The binder covered a patch of the bacterial lineage-specific thermal regulator protein where helices met a pair of strands and the loop between them. This surface mixed aromatic side chains and methionines with charged groups and accessible backbone.

Target sequence: MATENLEKEMNRGFLQLVILIVLETPMYGYMMMKNMQEKGAVIEESTLYPLMRRLESQGLLTSRWDTSENKARKYYQITEEGKVVRDKLADIVRKQFMLVEKLKGGDIK

Starting binder: SRPRKVFSEAQKERIKVLAKRLLERLKEKGYIDEDELKAVIRGADGLVDDGLANDVLDFIQEFTGLSEEFLKKVDPAYSEIEAIVQ

Modelled complex:
């Protein structure tokens, strides 16, 4: 219980990076969830949705309607600005990992 | 900026019931499968519990990928939720 709450707090920024990585390929929300589950990620739908809206409002995601099926579906995809941000966030995650390892023992193996 | 609407517990439960009805109708008509039904219900319930009931209809559209126009035709529950959250 306490660990789950702390994990959610830690993961908010990380999950935004994950979304930007996954949405290099256009997907609608459920499709994205299935893709992440196949790769072993676990995320609650109610957590994912606000992050997607935030990223779109910041111009890092875009959306379009696709009518190639018998019904219209809304797909999300990373923007060019989003790719710049994605790459910066990936570097931040890498640096954070290295900091944790340094503090634990001072040496990287 | 306009404050977000606050809902009573009765309104929250009504929104959850209506969202489930809409989504069950989508599954019944073959537009989503059982796994998607469960996922979208969980998401809608979670949004309501987190104080984001205003966002339930947009969430349903965006997560299933189905348009407002389409969802309104599937079941009256869409418009009933809309009336509560407006």
């Amino acid at each position: 219980m306490a660990t789950e709450n702390l994990e959610k707090e830690m993961n908010r920024g990380f999950l935004q990076l994950v979304i930007l990585i996954v949405l290099e390929t256009p997907m609608y929300g459920y499709m994205m969830m299935k893709n992440m589950q196949e790769k072993g990620a676990v995320i609650e739908e109610s957590t994912l949705y606000p992050l997607m809206r935030r990223l779109e409002s910041q111009g890092l995601l875009t959306s379009r309607w696709d009518t190639s099926e018998n019904k219209a579906r809304k797909y999300y995809q990373i923007t060019e600005e989003g790719k710049v941000v994605r790459d910066k966030l990936a570097d931040i995650v890498r640096k954070q990992f290295m900091l944790v390892e340094k503090l634990k023992g001072g040496d990287i193996k | 900026s306009r404050p977000r609407k606050v809902f009573s517990e009765a309104q929250k439960e009504r929104i959850k019931v209506l969202a489930k009805r809409l989504l069950e109708r989508l599954k019944e008509k073959g537009y989503i499968d059982e796994d998607e039904l469960k996922a979208v219900i969980r998401g809608a319930d979670g949004l309501v519990d987190d104080g984001l009931a205003n966002d339930v209809l947009d969430f349903i559209q965006e997560f299933t990928g189905l348009s407002e126009e389409f969802l309104k035709k599937v079941d009256p529950a869409y418009s009933e939720i809309e009336a509560i959250v407006q």

All structures were computed rather than measured, so every effect on binding is a prediction. Each variant was built on and compared with the best design so far, called the reference. Substitutions always refer to the binder, and target residues are labelled as such.

The first variant, E36A, shortened a helix 2 glutamate that lay against target Y30. Predicted affinity was lower, and the starting design stayed the reference. The variant could not be placed confidently on the target, perhaps because alanine offered too little surface to the tyrosine ring.

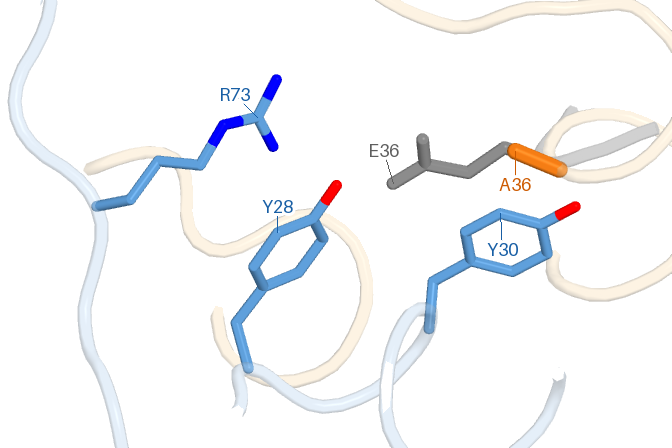
E36A near target Y28, Y30 and R73, with the old side chain in gray, the new one in orange and target residues in blue. Only one of the repeated predictions is pictured each time, with dashes for its possible hydrogen bonds; the text counts only contacts that most of the models share.

R42K exchanged the helix 2 arginine that formed a salt bridge with target E45. The modelled interaction was about as strong as before, and the substitution was not kept. Lysine rested against target E45 without the bridge, while binder D58 gained contact with target Y49 and binder F63 lost contact with target L48. The bridge itself therefore seemed dispensable in this setting.

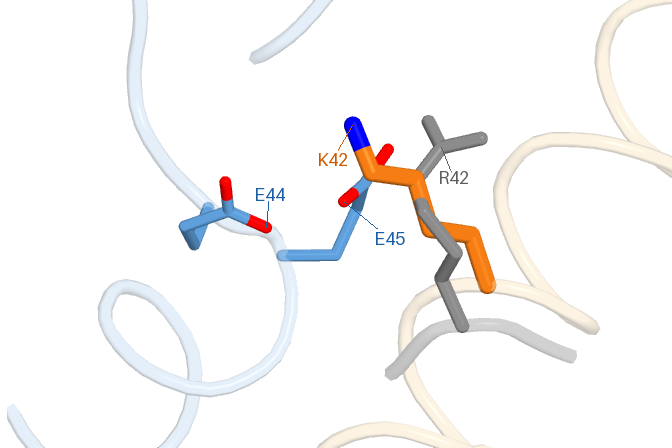
R42K with target E44 and E45.

L66R altered the loop after helix 3, where leucine only brushed target W65, K71, A72 and R73. This was expected to reduce affinity and was dropped. No reliable binding arrangement emerged. Repulsion is a plausible cause, since the arginine brought positive charge close to target K71 and R73.

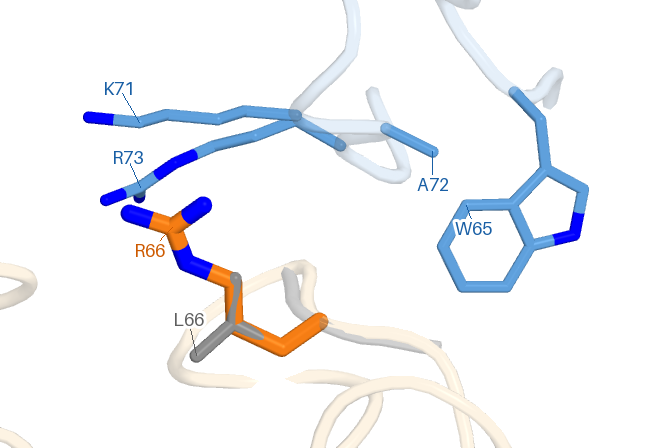
L66R with target W65, K71, A72 and R73.

L66Y+F70V replaced the same loosely placed leucine along with a helix 4 phenylalanine that had no consistent contact with the target. The result was a predicted gain, and this variant became the reference. Binder Y66 packed against target K71 and R73 and made a hydrogen bond to the latter, while V70 stayed out of steady contact. A tyrosine ring can lie along long basic side chains without repelling them, which may explain the gain, although neither substitution was tested alone.

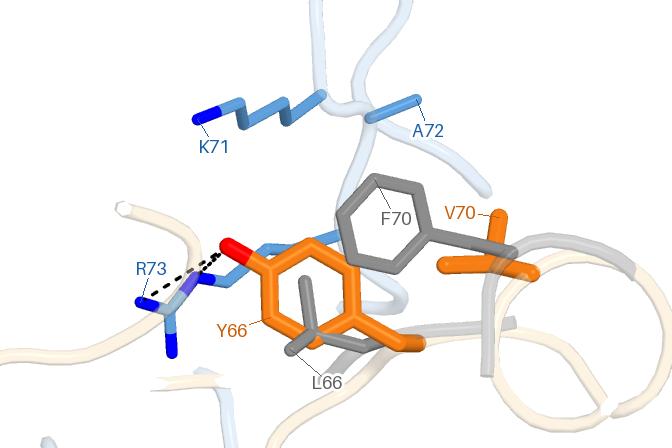
L66Y+F70V with target K71, A72 and R73.

E36A was then tried on the new reference, where the glutamate both lay against target Y30 and formed a salt bridge with target R73. The modelled interaction got weaker, so the glutamate stayed. Alanine only grazed target Y30. Binder Y31 also lost its contacts with target K71 and R73, and binder R42 no longer packed on target E45, suggesting that the glutamate helped seat its neighbours.

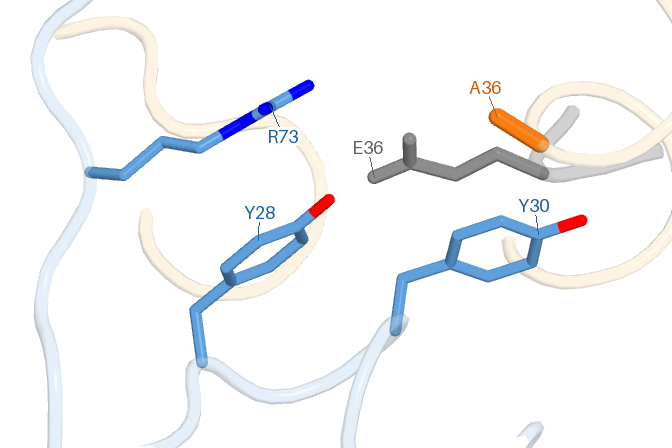
E36A in the L66Y+F70V background, with target Y28, Y30 and R73.

E36D kept the negative charge but took one methylene out of the side chain that reached target Y30 and R73. Predicted affinity was much lower, and the variant was discarded. With no dependable model of the complex, the cause was uncertain, but charge alone appeared insufficient. Glutamate's length may have been needed to cover the ring and reach the arginine together.

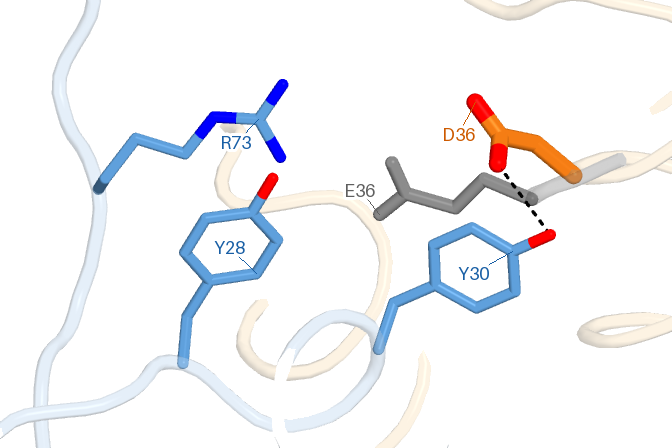
E36D with target Y28, Y30 and R73.

Y31Q+G46H changed a loop tyrosine that packed against target K71 and made a backbone hydrogen bond to target R73, plus a helix 2 glycine that skimmed target S46. Predicted affinity was essentially unchanged, as was the reference. Binder Q31 kept the backbone bond but lost the packing, H46 lightly touched target E44 and S46, and binder D55 gained a salt bridge with target R53. Either the tyrosine ring mattered little or the other changes made up for it.

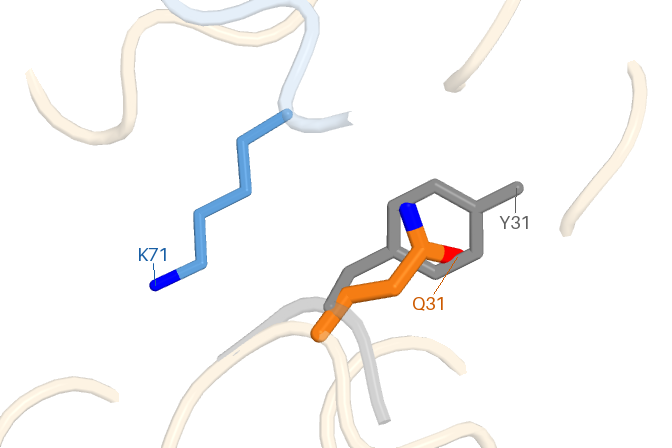
Y31Q with target K71.

D55Q removed the charge from a helix 3 residue resting against target Y49. The modelled interaction held about level, and the aspartate was retained. Glutamine made only slight contact with the tyrosine, so neither the charge nor close packing seemed important at this position.

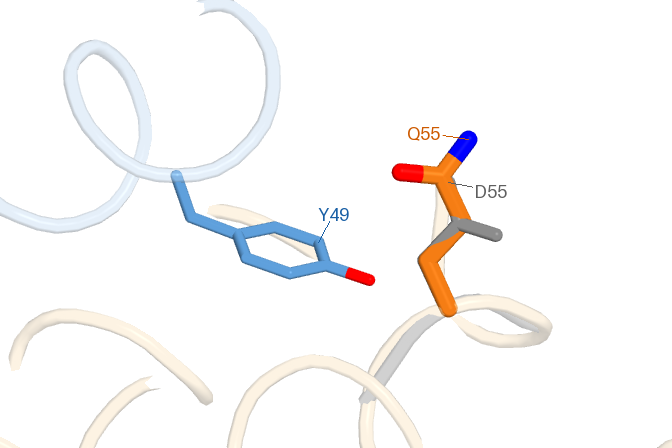
D55Q with target Y49.

Y66K+S67V replaced the tyrosine that engaged target K71 and R73 and the adjacent serine, which sat against target W65. A large predicted loss followed, and the pair was rejected. The binder had no well-defined position on the target. Lysine at 66 may have been repelled, as suspected for arginine earlier, but the valine could also have contributed.

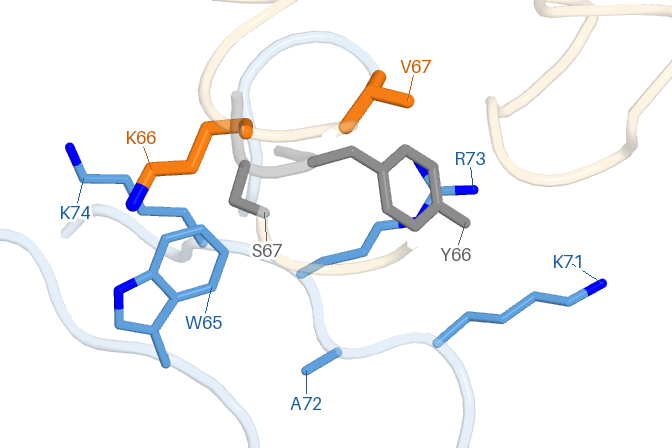
Y66K+S67V laid onto the earlier design's pose, with target W65, K71, A72, R73 and K74.

S67R changed only the serine next to target W65. It was expected to reduce affinity sharply and was not adopted. Again the complex could not be modelled with confidence. Arginine often stacks well on tryptophan, but this loop position may have lacked room for a larger side chain, or the added charge may have suited the basic target loop poorly.

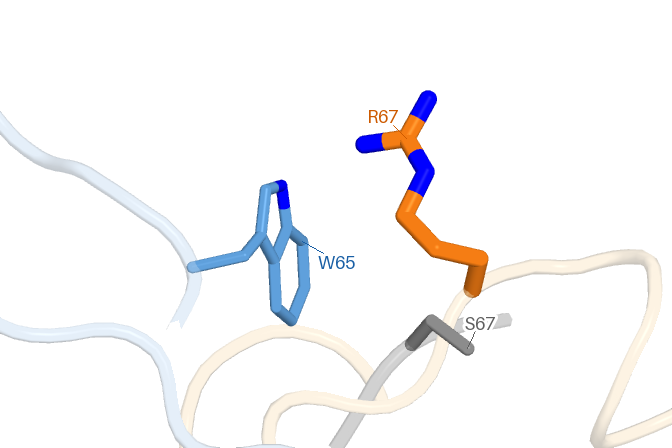
S67R with target W65.

G30Y+R42Y put tyrosines in place of a loop glycine, whose backbone made a hydrogen bond to target K71, and the arginine paired with target E45. The modelled interaction got much weaker, leaving the reference as it was. No convincing placement was found. Losing glycine's backbone freedom or exchanging a flexible cation for a bulky ring could each have been responsible.

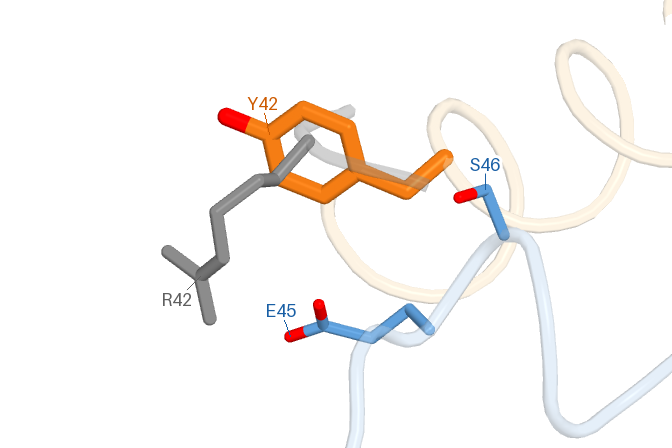
R42Y with target E45 and S46.

L52K put a charge on helix 3, where leucine had only glancing contact with target P50. Predicted affinity was higher, and the substitution joined L66Y+F70V in the reference. The lysine made no steady contact with the target, and packing was lost between binder L47 and target Y49 and between binder E62 and target Y76. The contacts did not explain the gain.

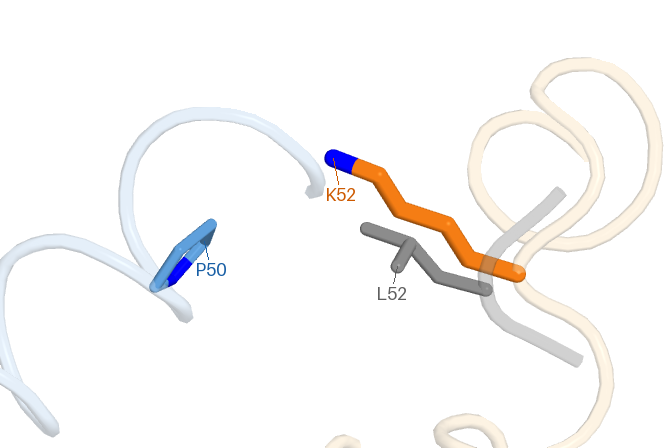
L52K with target P50.

G30P+R42Q replaced the loop glycine, which now only brushed target K71, and the arginine that packed and paired with target E45. This brought a large predicted loss and was set aside. Proline had no lasting target contact, glutamine barely reached target E45, and binder Y31 lost its backbone hydrogen bond to target R73. Proline may have distorted the loop, and glutamine, unlike the tolerated lysine, gave up the positive charge. Their effects could not be separated.

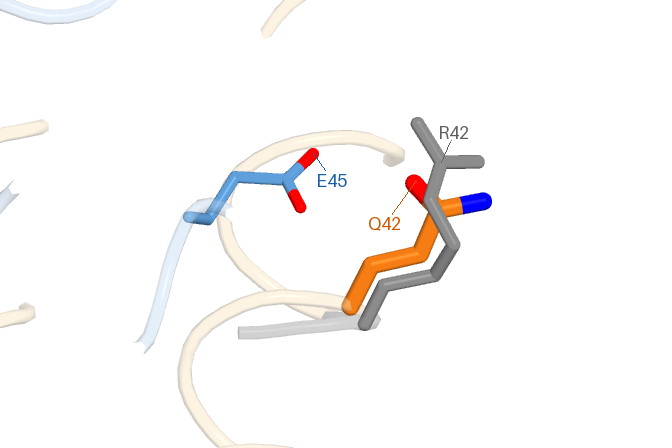
R42Q with target E45.

I32Y+D58V changed a loop isoleucine in light contact with target R73 and a helix 3 aspartate that lay on target Y49 and formed a salt bridge with target R53. Predicted affinity fell steeply, so neither was kept. Binder Y32 just touched target K71, and V58 only skimmed the aspartate's former partners. Binder E62 gained a hydrogen bond to target Y49, but binder Y31 lost its contacts with target K71 and R73, and binder F63 lost its backbone bond with target Y30. The missing salt bridge, a displaced loop or both may have been to blame.

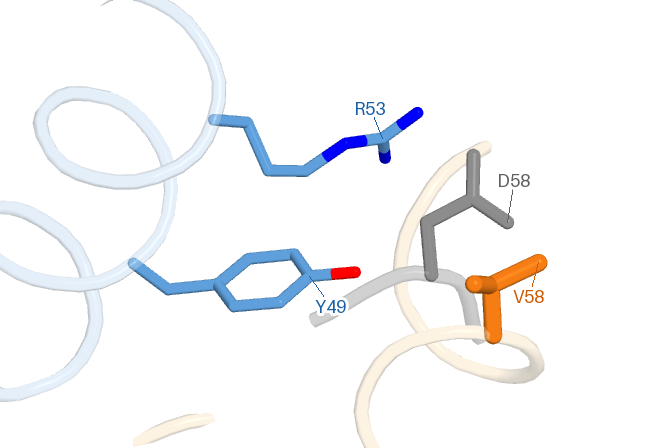
D58V with target Y49 and R53.

E36I+F59Y replaced the glutamate spanning target Y30 and R73 and added a hydroxyl to a helix 3 phenylalanine lying against target E45 and Y49. The pair was expected to reduce affinity greatly and was dropped. Binder I36 packed against target Y28 and Y30 but could form no salt bridge, while Y59 kept the phenylalanine's partners. Binder E62 regained packing on target Y76, and binder Y31 lost its backbone bond to target R73. Greasy contact may have been a poor replacement for glutamate, though the new hydroxyl could have carried its own cost.

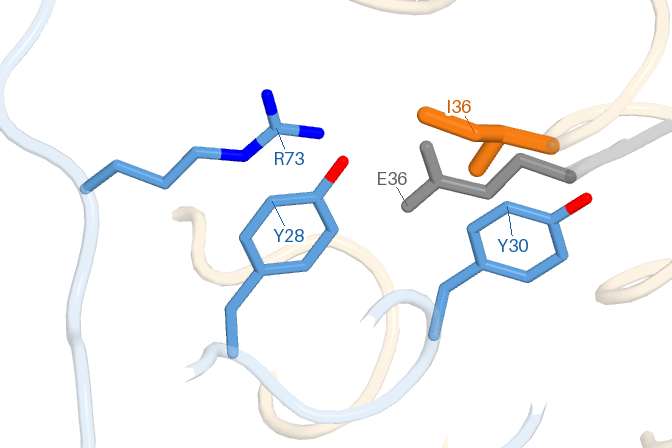
E36I with target Y28, Y30 and R73.

E36V+F63Y altered that glutamate together with a helix 3 phenylalanine that nestled against target G29, Y30, M33 and E45 and shared backbone hydrogen bonds with target G29 and Y30. The modelled interaction became far weaker, and the reference stood. The variant yielded no trustworthy complex. The pocket may have had no room for a hydroxyl, but the earlier results at binder position 36 suggested that valine alone could have been damaging.

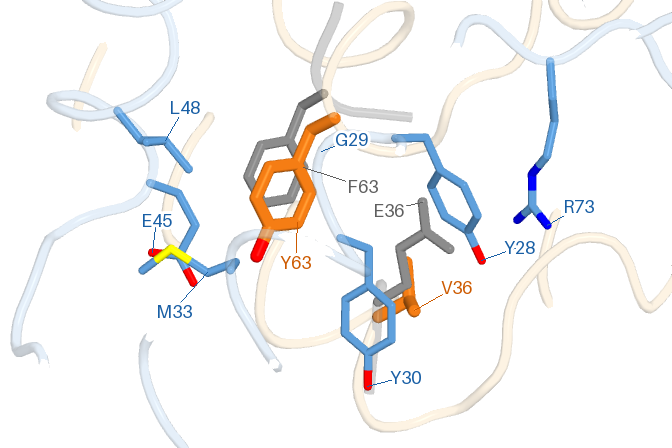
E36V+F63Y with target Y28, G29, Y30, M33, E45, L48 and R73.

G46A added a methyl group to a helix 2 position that had no consistent target contact in this reference. Predicted affinity hardly moved, and glycine was retained. Alanine only grazed target S46, consistent with a position at the edge of the interface.

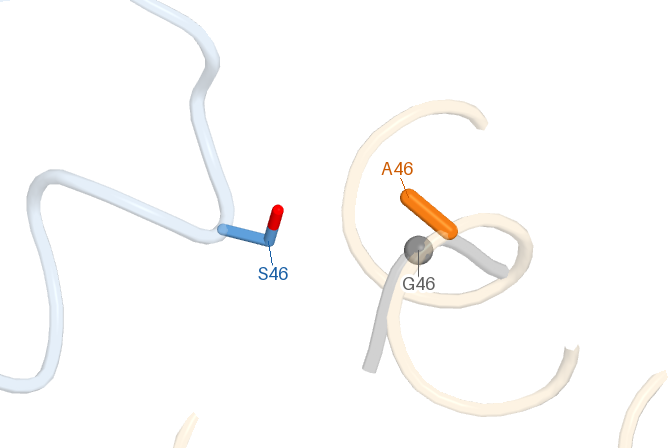
G46A with target S46.

E62M replaced a helix 3 glutamate that packed against target Y49 and made a hydrogen bond to target Y76, while sitting near the like charge of target E56. The outcome was a large predicted gain, and the variant became the reference. Methionine packed against target Y49, M52, R53 and Y76, and its backbone bonded with that of target G29. Nearby, binder L47 regained packing on target Y49, binder D58 made a hydrogen bond to that tyrosine, and binder F63 gained packing on target L48 while losing it on target Y30. A flexible, nonpolar side chain probably filled this largely hydrophobic site better while relieving the repulsion.

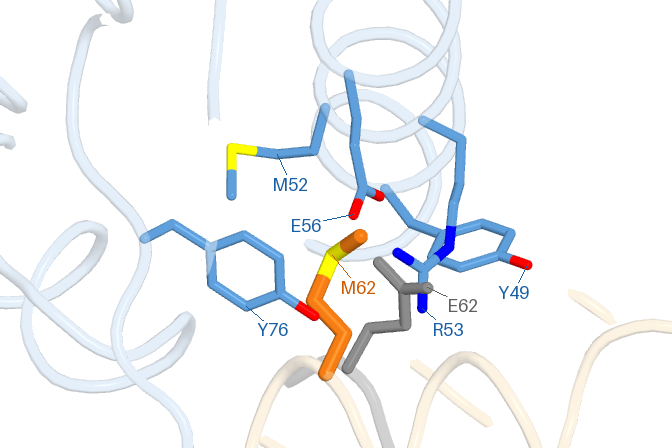
E62M with target Y49, M52, R53, E56 and Y76.

The best design overall carried L52K+E62M+L66Y+F70V. Its predicted affinity was much higher than that of the starting binder, and its interface was modelled with confidence.

Final binder: SRPRKVFSEAQKERIKVLAKRLLERLKEKGYIDEDELKAVIRGADGLVDDGKANDVLDFIQMFTGYSEEVLKKVDPAYSEIEAIVQ

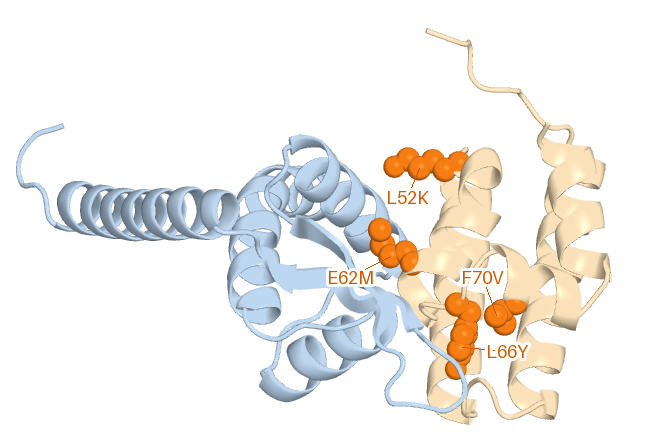
The final complex, with the target in pale blue, the binder in pale orange and side chains that differ from the start as orange spheres.

For this target, the predictions favored a nonpolar core on binder helix 3. Methionine at 62 filled the site lined by target Y49, M52, R53 and Y76, flanked by F59 and F63, whose individual importance was not isolated. Binder residues 62 to 65 also made backbone hydrogen bonds involving target G29, Y30, R73 and K74.

Around that core, the predictions favored glutamate at binder position 36, long enough to cover target Y30 and pair with target R73, and tyrosine at 66, introduced with V70, against target K71 and R73. Serine at 67, glycine at 30, a positive side chain at 42 facing target E45 and aspartate at 58 facing target R53 looked worth keeping, although much of that evidence came from paired substitutions. Lysine at 52 was favored for unclear reasons, and positions 31, 46 and 55 appeared tolerant of the changes tried. The features to avoid, by these predictions, were a shorter or nonpolar residue at binder position 36, an acid at 62 near target E56, and positive charge at 66 or 67 beside the target's basic loop.